# Nanobody interactions with a DUF2789 protein

The target is a DUF2789 domain-containing protein from a bacterium of the BD1-7 clade. The site is a mostly helical surface with adjoining loops, where a tryptophan and small nonpolar side chains lie among acidic and polar ones. The binder is a 116-residue nanobody (VHH). All structures and outcomes here are model predictions, and none comes from an experiment.

Target sequence: MYMAPITVETLFMQLGLPHSETDIARFIESHRLMKTEHLANAPFWSDAQRAFIRDAWQEDADWVQVIDELDAHLHG

Starting nanobody: EVQLVESGGGLVQAGGSLGLSCSASGLTSSILRMGWYRQAPGKQREFVARINRSGWTYYADTVKGRFTISRDNAKNTVYLQMNSLKPEDTAVYYCSSSTKNYDHYWGQGTLVTVSS

The two are predicted to dock like this:
């Protein structure tokens, strides 16, 4: 069964963000999270972006592993 | 304060086995899932395995058939049994926990070195 790959690039596409490797690196450098900030609650998401992340979180979707990887990068 | 503490890392020969554990404490919300990620030197952190509250498991393709994740909900502890280890499995292994209130926590990591 063919499925689109779930990667950080496709997550950024789904969120409506610039999604080249350079765009993703720039996003990570400019959106660092403090130790007490959690990705799903971050202030820089739009309401729609946050809802997507939170829905994926509750549904235990395949996106969760990519979201967790991004979270690690945003905390440095 | 929430803490995730990994244990069980060490040096093991290729073909060998190693068991990791991670205990969560200080949580104020129900754990939704726990998991393991790893980071080899010079590489990005990558998914290894996760297990949800109901016991359903998910694995990276690179570890399927060799690694088994399990959990003890009463102890808020997750385990990773690693068999048939390869030098490519060498990494710092990080425990993770996600809660229903959208919090996500990482442990400090435990080093696993697989010698050829």
């Amino acid at each position: 069964m063919y499925m689109a790959p779930i990667t950080v690039e496709t997550l950024f596409m789904q969120l409506g963000l610039p999604h080249s490797e350079t765009d993703i690196a720039r996003f990570i450098e400019s959106h660092r999270l403090m130790k007490t900030e959690h990705l799903a609650n971050a202030p820089f998401w739009s309401d729609a972006q946050r809802a997507f992340i939170r829905d994926a979180w509750q549904e235990d979707a395949d996106w969760v592993q990519v979201i967790d990887e991004l979270d690690a990068h945003l905390h440095g | 304060e929430v803490q995730l503490v990994e244990s069980g890392g060490g040096l093991v020969q290729a073909g060998g086995s190693l068991g990791l554990s991670c205990s969560a404490s200080g949580l104020t919300s129900s754990i939704l899932r726990m998991g393991w990620y790893r980071q080899a030197p010079g590489k990005q952190r990558e998914f290894v395995a996760r297990i949800n509250r109901s016991g359903w498991t998910y694995y990276a393709d690179t570890v399927k058939g060799r690694f088994t994740i399990s959990r003890d909900n009463a102890k808020n502890t997750v385990y990773l049994q690693m068999n048939s280890l390869k030098p490519e499995d060498t990494a710092v292994y990080y425990c993770s926990s996600s809660t229903k209130n959208y919090d996500h926590y990482w442990g400090q990591g435990t080093l696993v070195t697989v010698s050829s």

Numbering runs sequentially along each chain and follows no antibody scheme. On the target, helices supply A40, N41, R54, W57, Q58, V64, Q65, D68, E69, D71, A72 and H73, while loops supply H38, D60 and A61.

In the starting model, the binder's CDR3 lies across target H38, W57 and Q58. Binder R33 and R50, from CDR1 and CDR2, form salt bridges with target D60. Framework residues Y37, Q44, R45, F47 and W106 cover the target's helical stretch from Q65 to H73.

Each candidate carries one or more swaps in the binder and is compared with its parent, the best design up to that point.

## CDR3 and CDR1 around target W57

The first candidate combines D103L and H104D in CDR3. Computationally, it binds less favorably than the parent. In the parent, binder D103 hydrogen-bonds to target H38. Binder H104 reaches H38 through its backbone, rests against target W57 and hydrogen-bonds to target D68. The candidate has no reliable placement on the target. Leucine cannot make a side-chain hydrogen bond, and aspartate at 104 may be repelled by D68, but the two effects cannot be separated here.

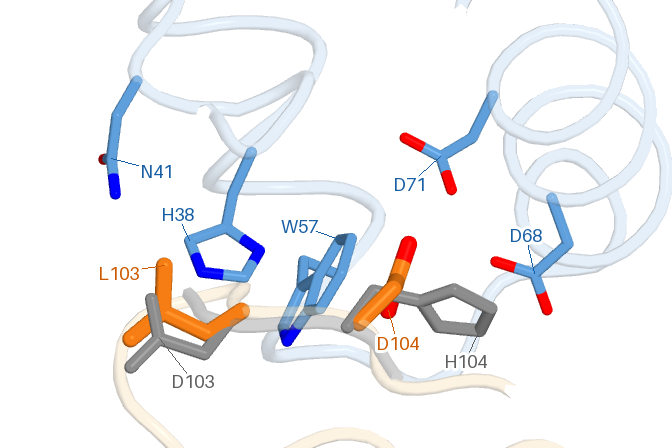
D103L and H104D laid onto the parent's pose, with old side chains in gray, new ones in orange, and target H38, N41, W57, D68 and D71 in blue. These views use one predicted model apiece and draw its polar contacts as dashes; some don't hold up in repeat predictions, and the text doesn't count them.

Pairing R33I in CDR1 with Y102W in CDR3 is predicted to be detrimental to binding relative to the parent. Besides its salt bridge, binder R33 hydrogen-bonds to the backbone of target W57 and touches V64. Binder Y102 lies against target A40, R54, W57 and Q58, with a hydrogen bond to Q58. The modelled complex becomes uncertain. Isoleucine lacks arginine's charge and reach, and tryptophan may crowd the space that tyrosine fills, so either swap could be responsible.

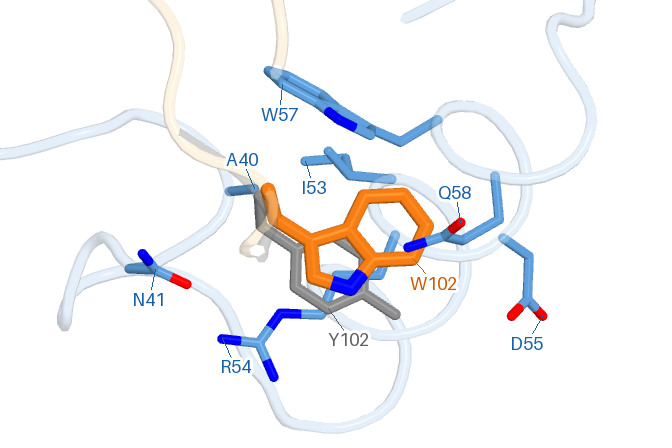
Y102W laid onto the parent's pose among target A40, R54, W57, Q58 and their neighbors.

For S98T in CDR3, the predicted outcome is a loss of engagement with the target. Binder S98 sits against target W57, and with threonine there the model finds no dependable pose. Threonine keeps the hydroxyl and adds a methyl group, which this version of the loop may accommodate poorly.

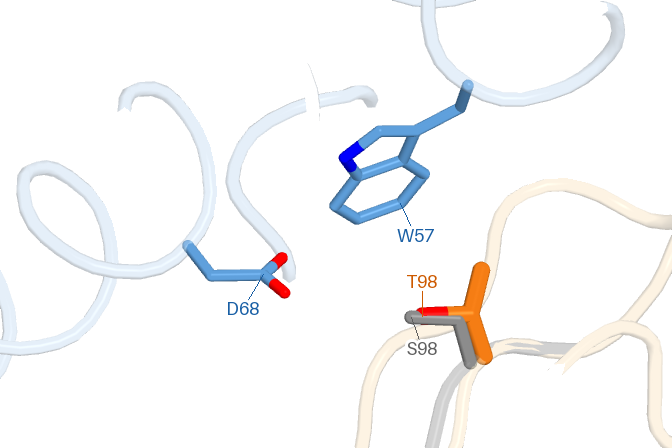
S98T beside target W57 and D68.

One position along, T99V appears in the model to impair binding. Binder T99 hydrogen-bonds to target W57 through its backbone, which valine could also do, yet the candidate cannot be placed with confidence. The contacts do not explain this. Since the two side chains are similar in shape, one possibility is that the hydroxyl helps organize the loop.

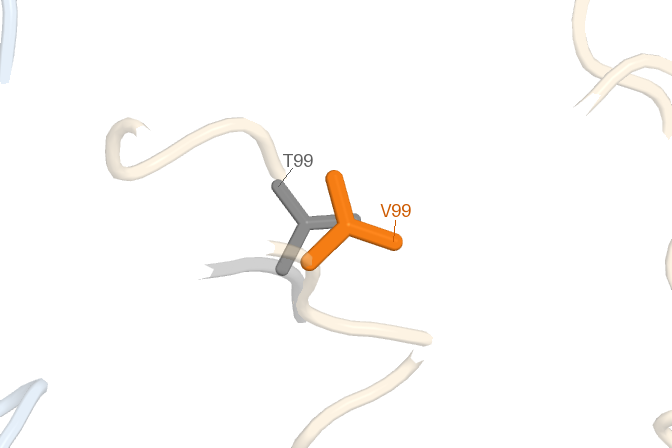
T99V laid onto the parent's pose, with no target residue near enough to be drawn.

Against the parent, H104R is predicted to leave the nanobody a poorer binder. Arginine looks like a natural partner for target D68 and D71, but no convincing complex emerges. The compact histidine ring probably fits between target W57 and D68 in a way that a long, flexible side chain does not.

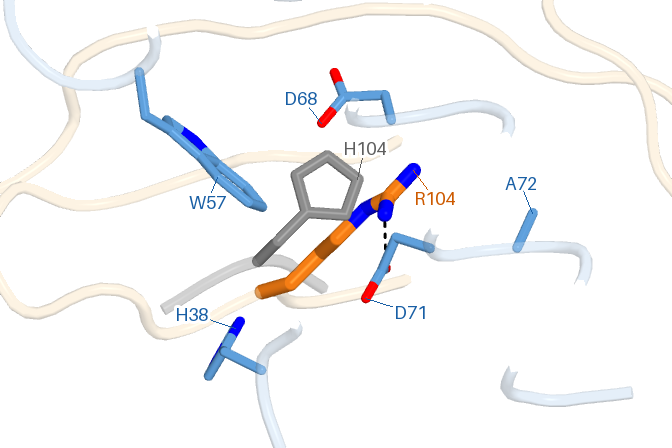
H104R with target H38, W57, D68, D71 and A72.

## The target's Q58–D62 stretch and the flanks of CDR3

The candidate carrying R33Q is computed to bind unfavorably compared with the parent, which is still the starting design. Glutamine can donate a hydrogen bond, as binder R33 does to the backbone of target W57, but it is shorter and cannot form a salt bridge with target D60. The pose is unresolved, suggesting that polarity alone is insufficient here.

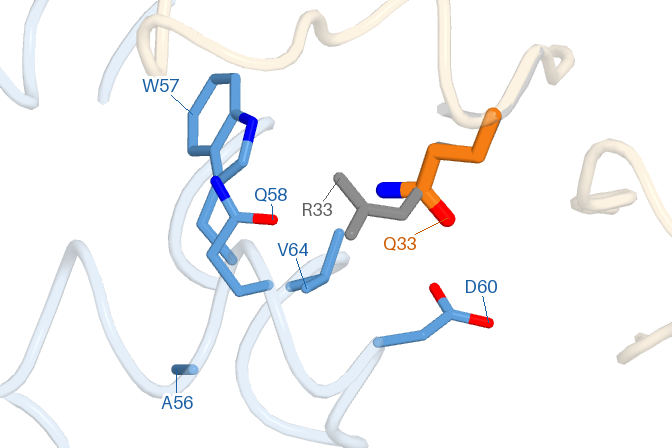
R33Q laid onto the parent's pose near target A56, W57, Q58, D60 and V64.

Together, R50H in CDR2 and Y102F in CDR3 are likely detrimental to binding, according to the prediction. Binder R50 pairs with target D60, touches V64, and hydrogen-bonds to Q65 and the backbone of A61. Histidine, shorter and mostly neutral, probably cannot span that network. Phenylalanine keeps the ring at 102 but drops its hydroxyl. With no trustworthy pose, this candidate alone does not show which swap matters.

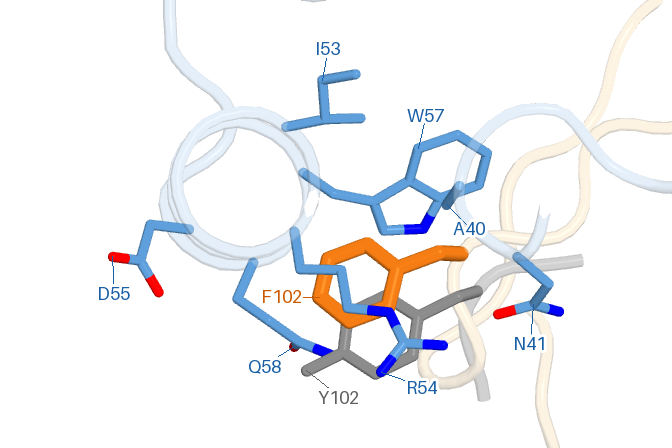
Y102F laid onto the parent's pose, facing target A40, R54, W57, Q58 and nearby residues.

For K100E in CDR3, the predicted outcome is a large improvement in engagement, and this candidate becomes the parent. Glutamate makes the same backbone hydrogen bond to target Q58 as lysine. Elsewhere, binder R50 gains a salt bridge with target D62 and loses its bond to the backbone of target A61. The local contacts do not explain why an added negative charge helps against an acidic site. It may shift the loop's shape or the way the whole nanobody sits.

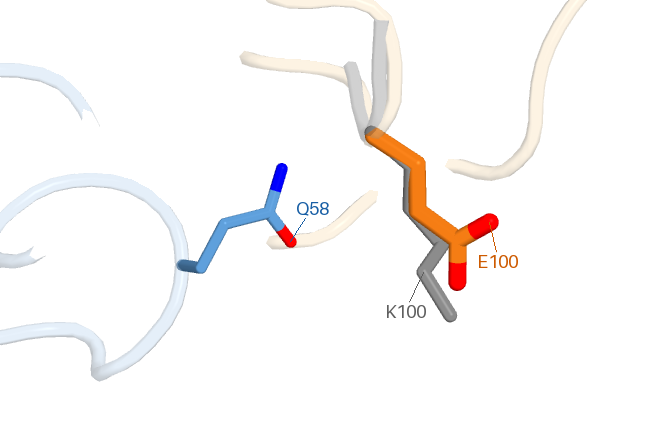
K100E next to target Q58.

S96P, at the base of CDR3, appears in the model to impair binding severely. Binder S96 only grazes target D68, so there is little direct contact to lose, yet the candidate has no settled pose. Proline removes a backbone hydrogen-bond donor and restricts the chain, which may distort the strand leading into the loop.

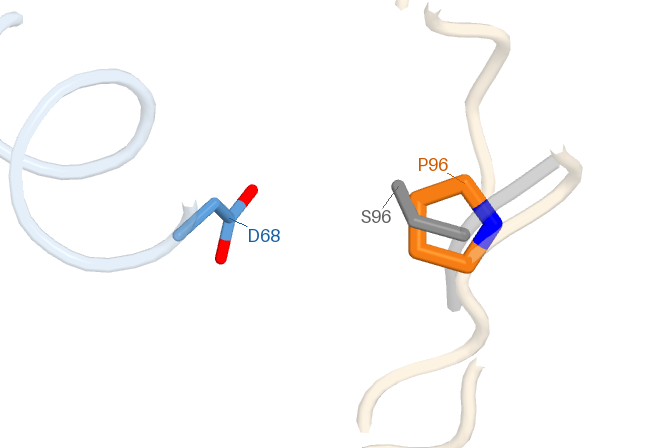
S96P near target D68.

At the other end of CDR3, Y105V is predicted to leave the nanobody a far poorer binder than the parent. Binder Y105 makes only glancing contact with target H38, too little to account for the loss of a reliable pose. The aromatic ring may also support the loop in a way that the small, branched valine cannot.

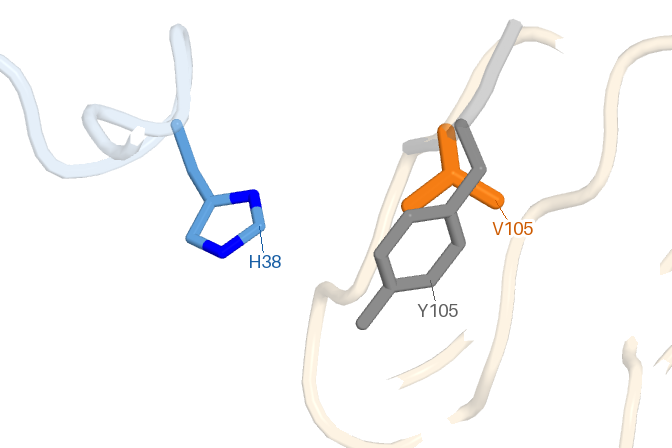
Y105V beside target H38.

Computationally, the candidate carrying Y58G in CDR2 binds comparably to the parent, and the swap is not carried forward. Binder Y58 hydrogen-bonds to target D60 in the starting design, but in this parent it merely brushes D60 and D62. Glycine makes no lasting contact at all, so the ring seems dispensable in this setting.

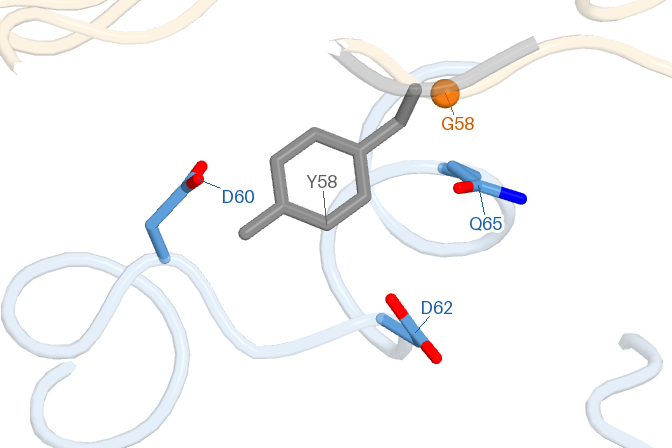
Y58G with target D60, D62 and Q65.

Relative to the parent, R33L is expected to be strongly detrimental to binding. Binder R33 still bonds to the backbone of target W57, pairs with D60 and lies against V64. Leucine could offer only the nonpolar contact, and the model cannot dock the candidate reliably. Taken with the glutamine result, this points to a need for arginine's charge and length.

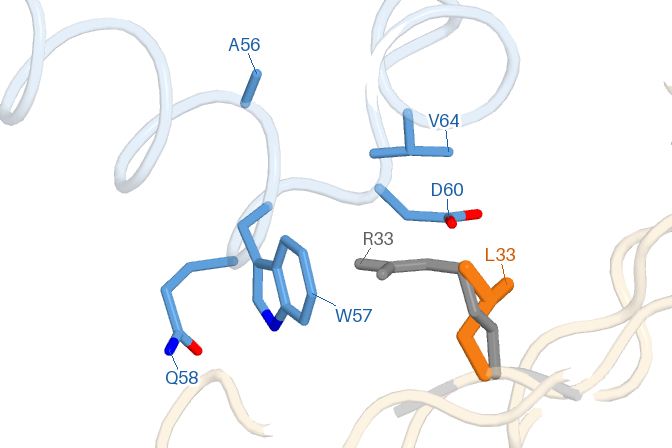
R33L laid onto the parent's pose beside target A56, W57, Q58, D60 and V64.

## CDR3 at target W57 and H38, and CDR2 at target D60

S98T comes up again, now in a parent that carries K100E. The predicted outcome for engagement is an improvement, and the swap is kept. Threonine rests on target W57 as serine does, and its methyl group may fill the space against the ring more fully. Some contacts disappear: binder L32 leaves target W57, binder T99 loses its backbone bond to W57, and binder R50 gives up target D62. That salt bridge therefore seems unnecessary for a favorable prediction. Because the same swap is unfavorable in the starting design, its effect evidently depends on position 100, perhaps through loop shape.

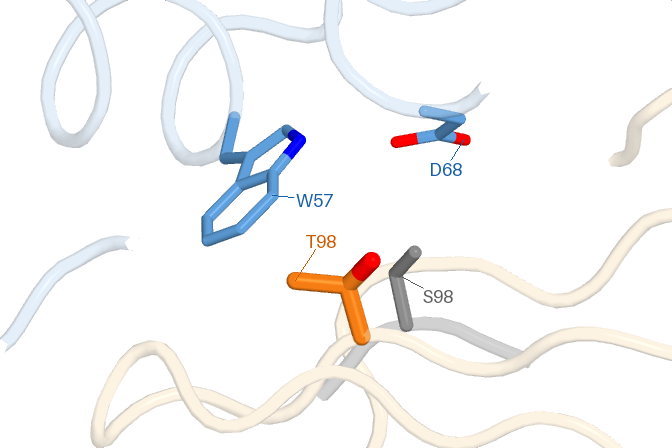
S98T in the K100E background, with target W57 and D68.

On the parent carrying S98T and K100E, D103S appears in the model to impair binding greatly. Both aspartate and serine lie against target H38, so the contacts leave the drop unexplained. Serine may be too short to cover the histidine as well or to support the loop.

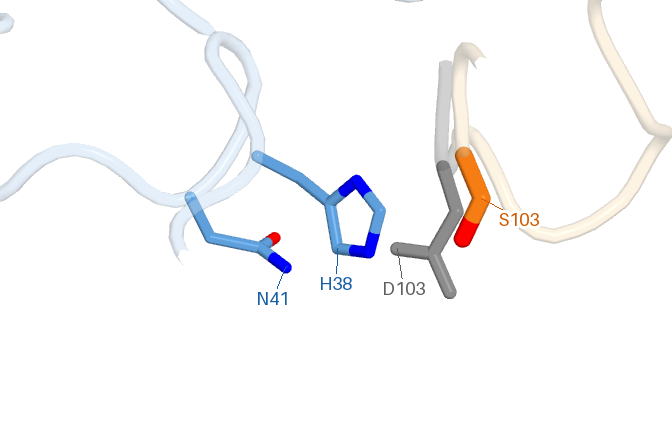
D103S next to target H38 and N41.

N52Q in CDR2 is predicted to make a much poorer binder than the parent. Binder N52 touches target D60 and hydrogen-bonds to it, whereas glutamine stays in contact without the bond. Both carry an amide, so the likely cause is geometry: the extra methylene moves the donor out of position.

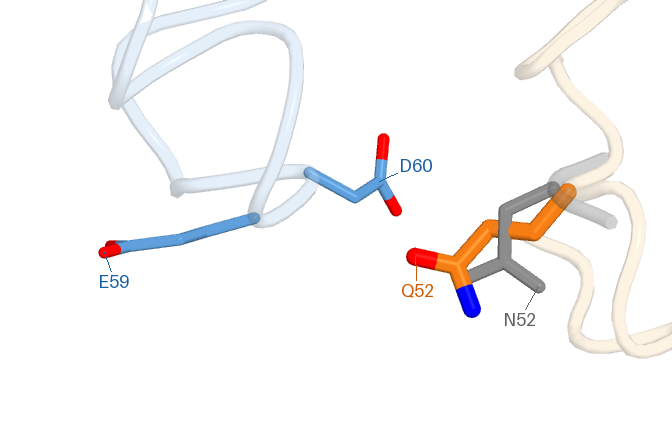
N52Q beside target E59 and D60.

With Y105R, computed binding compares unfavorably with that of the parent. Binder Y105 now rests against target H38, which arginine scarcely reaches. Binder D103 also loses contact with H38, while binder H104 gains hydrogen bonds to target D68 and D71. The new bonds apparently do not make up for the looser packing around H38.

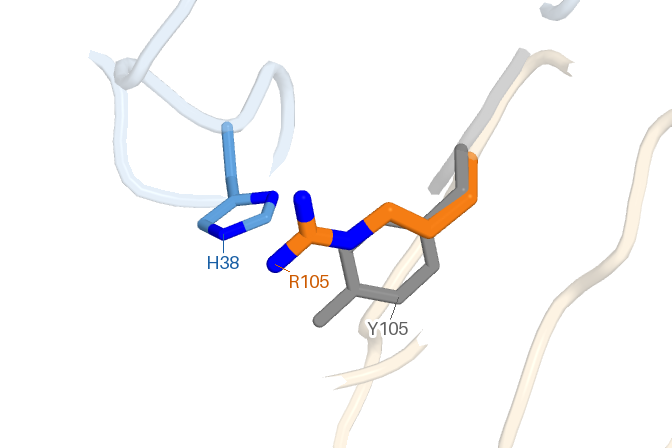
Y105R near target H38.

The combination of Y58L and Y105G is predicted to be highly detrimental to binding. In the parent, binder Y58 only skims target D60, while binder Y105 sits against target H38. The candidate has no well-defined pose. Earlier single swaps make the missing ring at 105 the stronger suspect, although neither of these substitutions is tested alone.

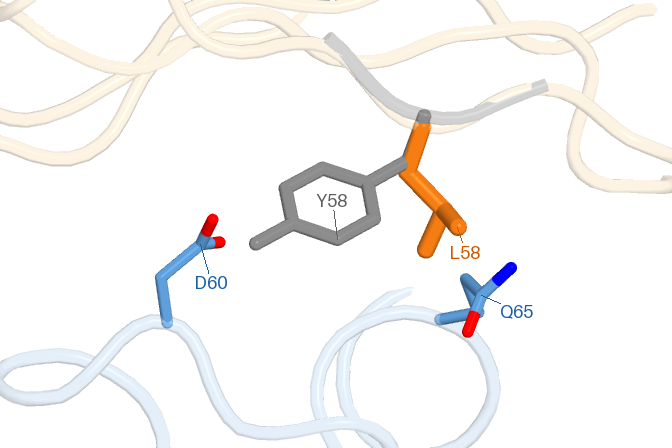
Y58L laid onto the parent's pose near target D60 and Q65.

For Y102F together with D103N, the predicted outcome is improved engagement, and both swaps pass into the parent. Binder Y102 touches target R54 and W57 at this stage, and phenylalanine keeps those contacts while adding Q58. Asparagine at 103 stays against target H38, preserving aspartate's size without its charge. A less polar ring or a neutral residue at 103 could each help, and neither can be credited alone. The result also suggests that R50H is the liability in the earlier pairing with Y102F, though the parents differ.

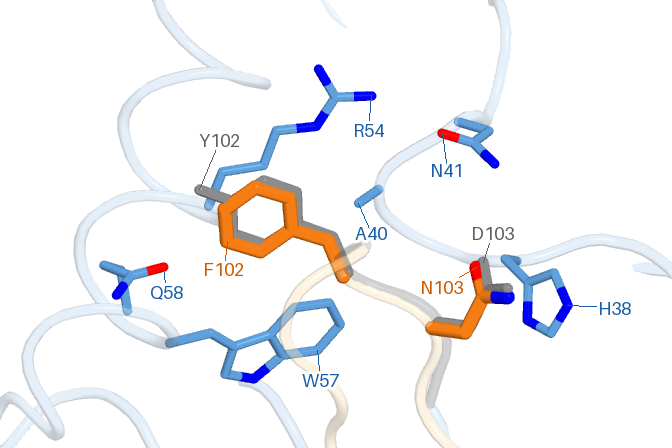
Y102F and D103N with target H38, A40, N41, R54, W57 and Q58.

H104N appears in the model to impair binding sharply, so the parent stays. Binder H104 lies against target W57 and D68, and with asparagine the placement becomes unreliable. Asparagine can mimic some of histidine's hydrogen bonding but, like arginine and aspartate, has no ring. That flat surface is plausibly what the position needs.

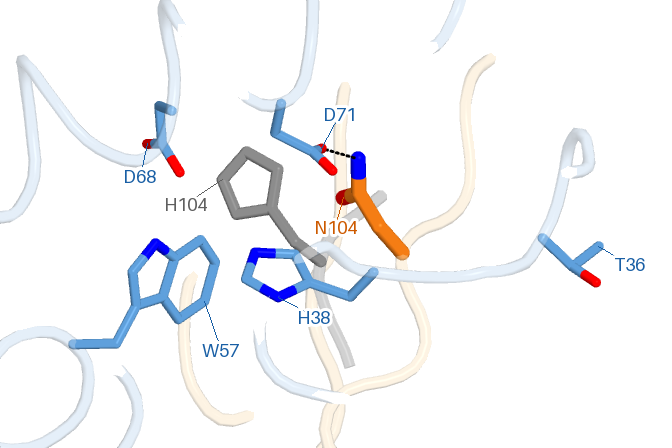
H104N among target T36, H38, W57, D68 and D71.

## The whole interface

The best design carries S98T, K100E, Y102F and D103N. It is predicted to bind far better than the starting nanobody, and its interface is modelled with confidence.

Final nanobody: EVQLVESGGGLVQAGGSLGLSCSASGLTSSILRMGWYRQAPGKQREFVARINRSGWTYYADTVKGRFTISRDNAKNTVYLQMNSLKPEDTAVYYCSSTTENFNHYWGQGTLVTVSS

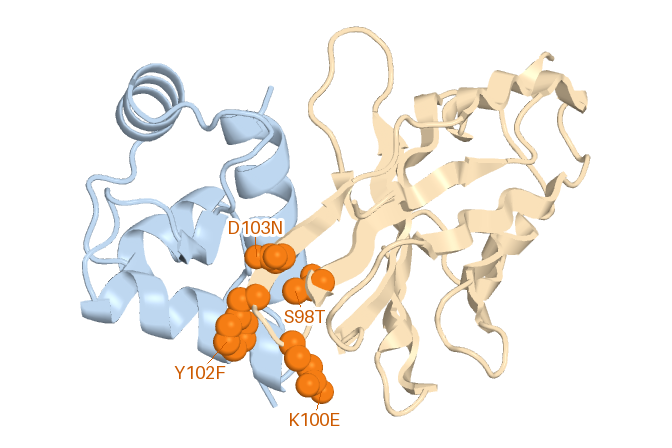
The final complex, with the target in pale blue, the binder in pale orange, and the side chains changed by S98T, K100E, Y102F and D103N as orange spheres.

The predictions favor a binder that surrounds target D60 with positive charge and well-placed hydrogen-bond donors: arginine at binder 33, asparagine at 52 and, on less direct evidence, arginine at 50. Around target W57 they favor close packing from threonine at 98, phenylalanine at 102 and histidine at 104. Threonine helps only with glutamate already at 100, itself a large predicted gain that brings no new contact of its own. At target H38, they favor tyrosine at binder 105 and asparagine or aspartate at 103.

Binder framework residues Y37, Q44, R45, F47 and W106 continue to cover the target from Q65 to H73, although no swap tests them. Binder position 58 tolerates glycine.

The predictions argue against neutral replacements for binder R33, a longer amide at 52, proline at 96, valine at 99, serine at 103, and removing the rings at 104 and 105. Although the site is acidic, they favor positive charge only in particular places: arginine suits the positions facing target D60, while at binder 104 and 105 it weakens predicted binding.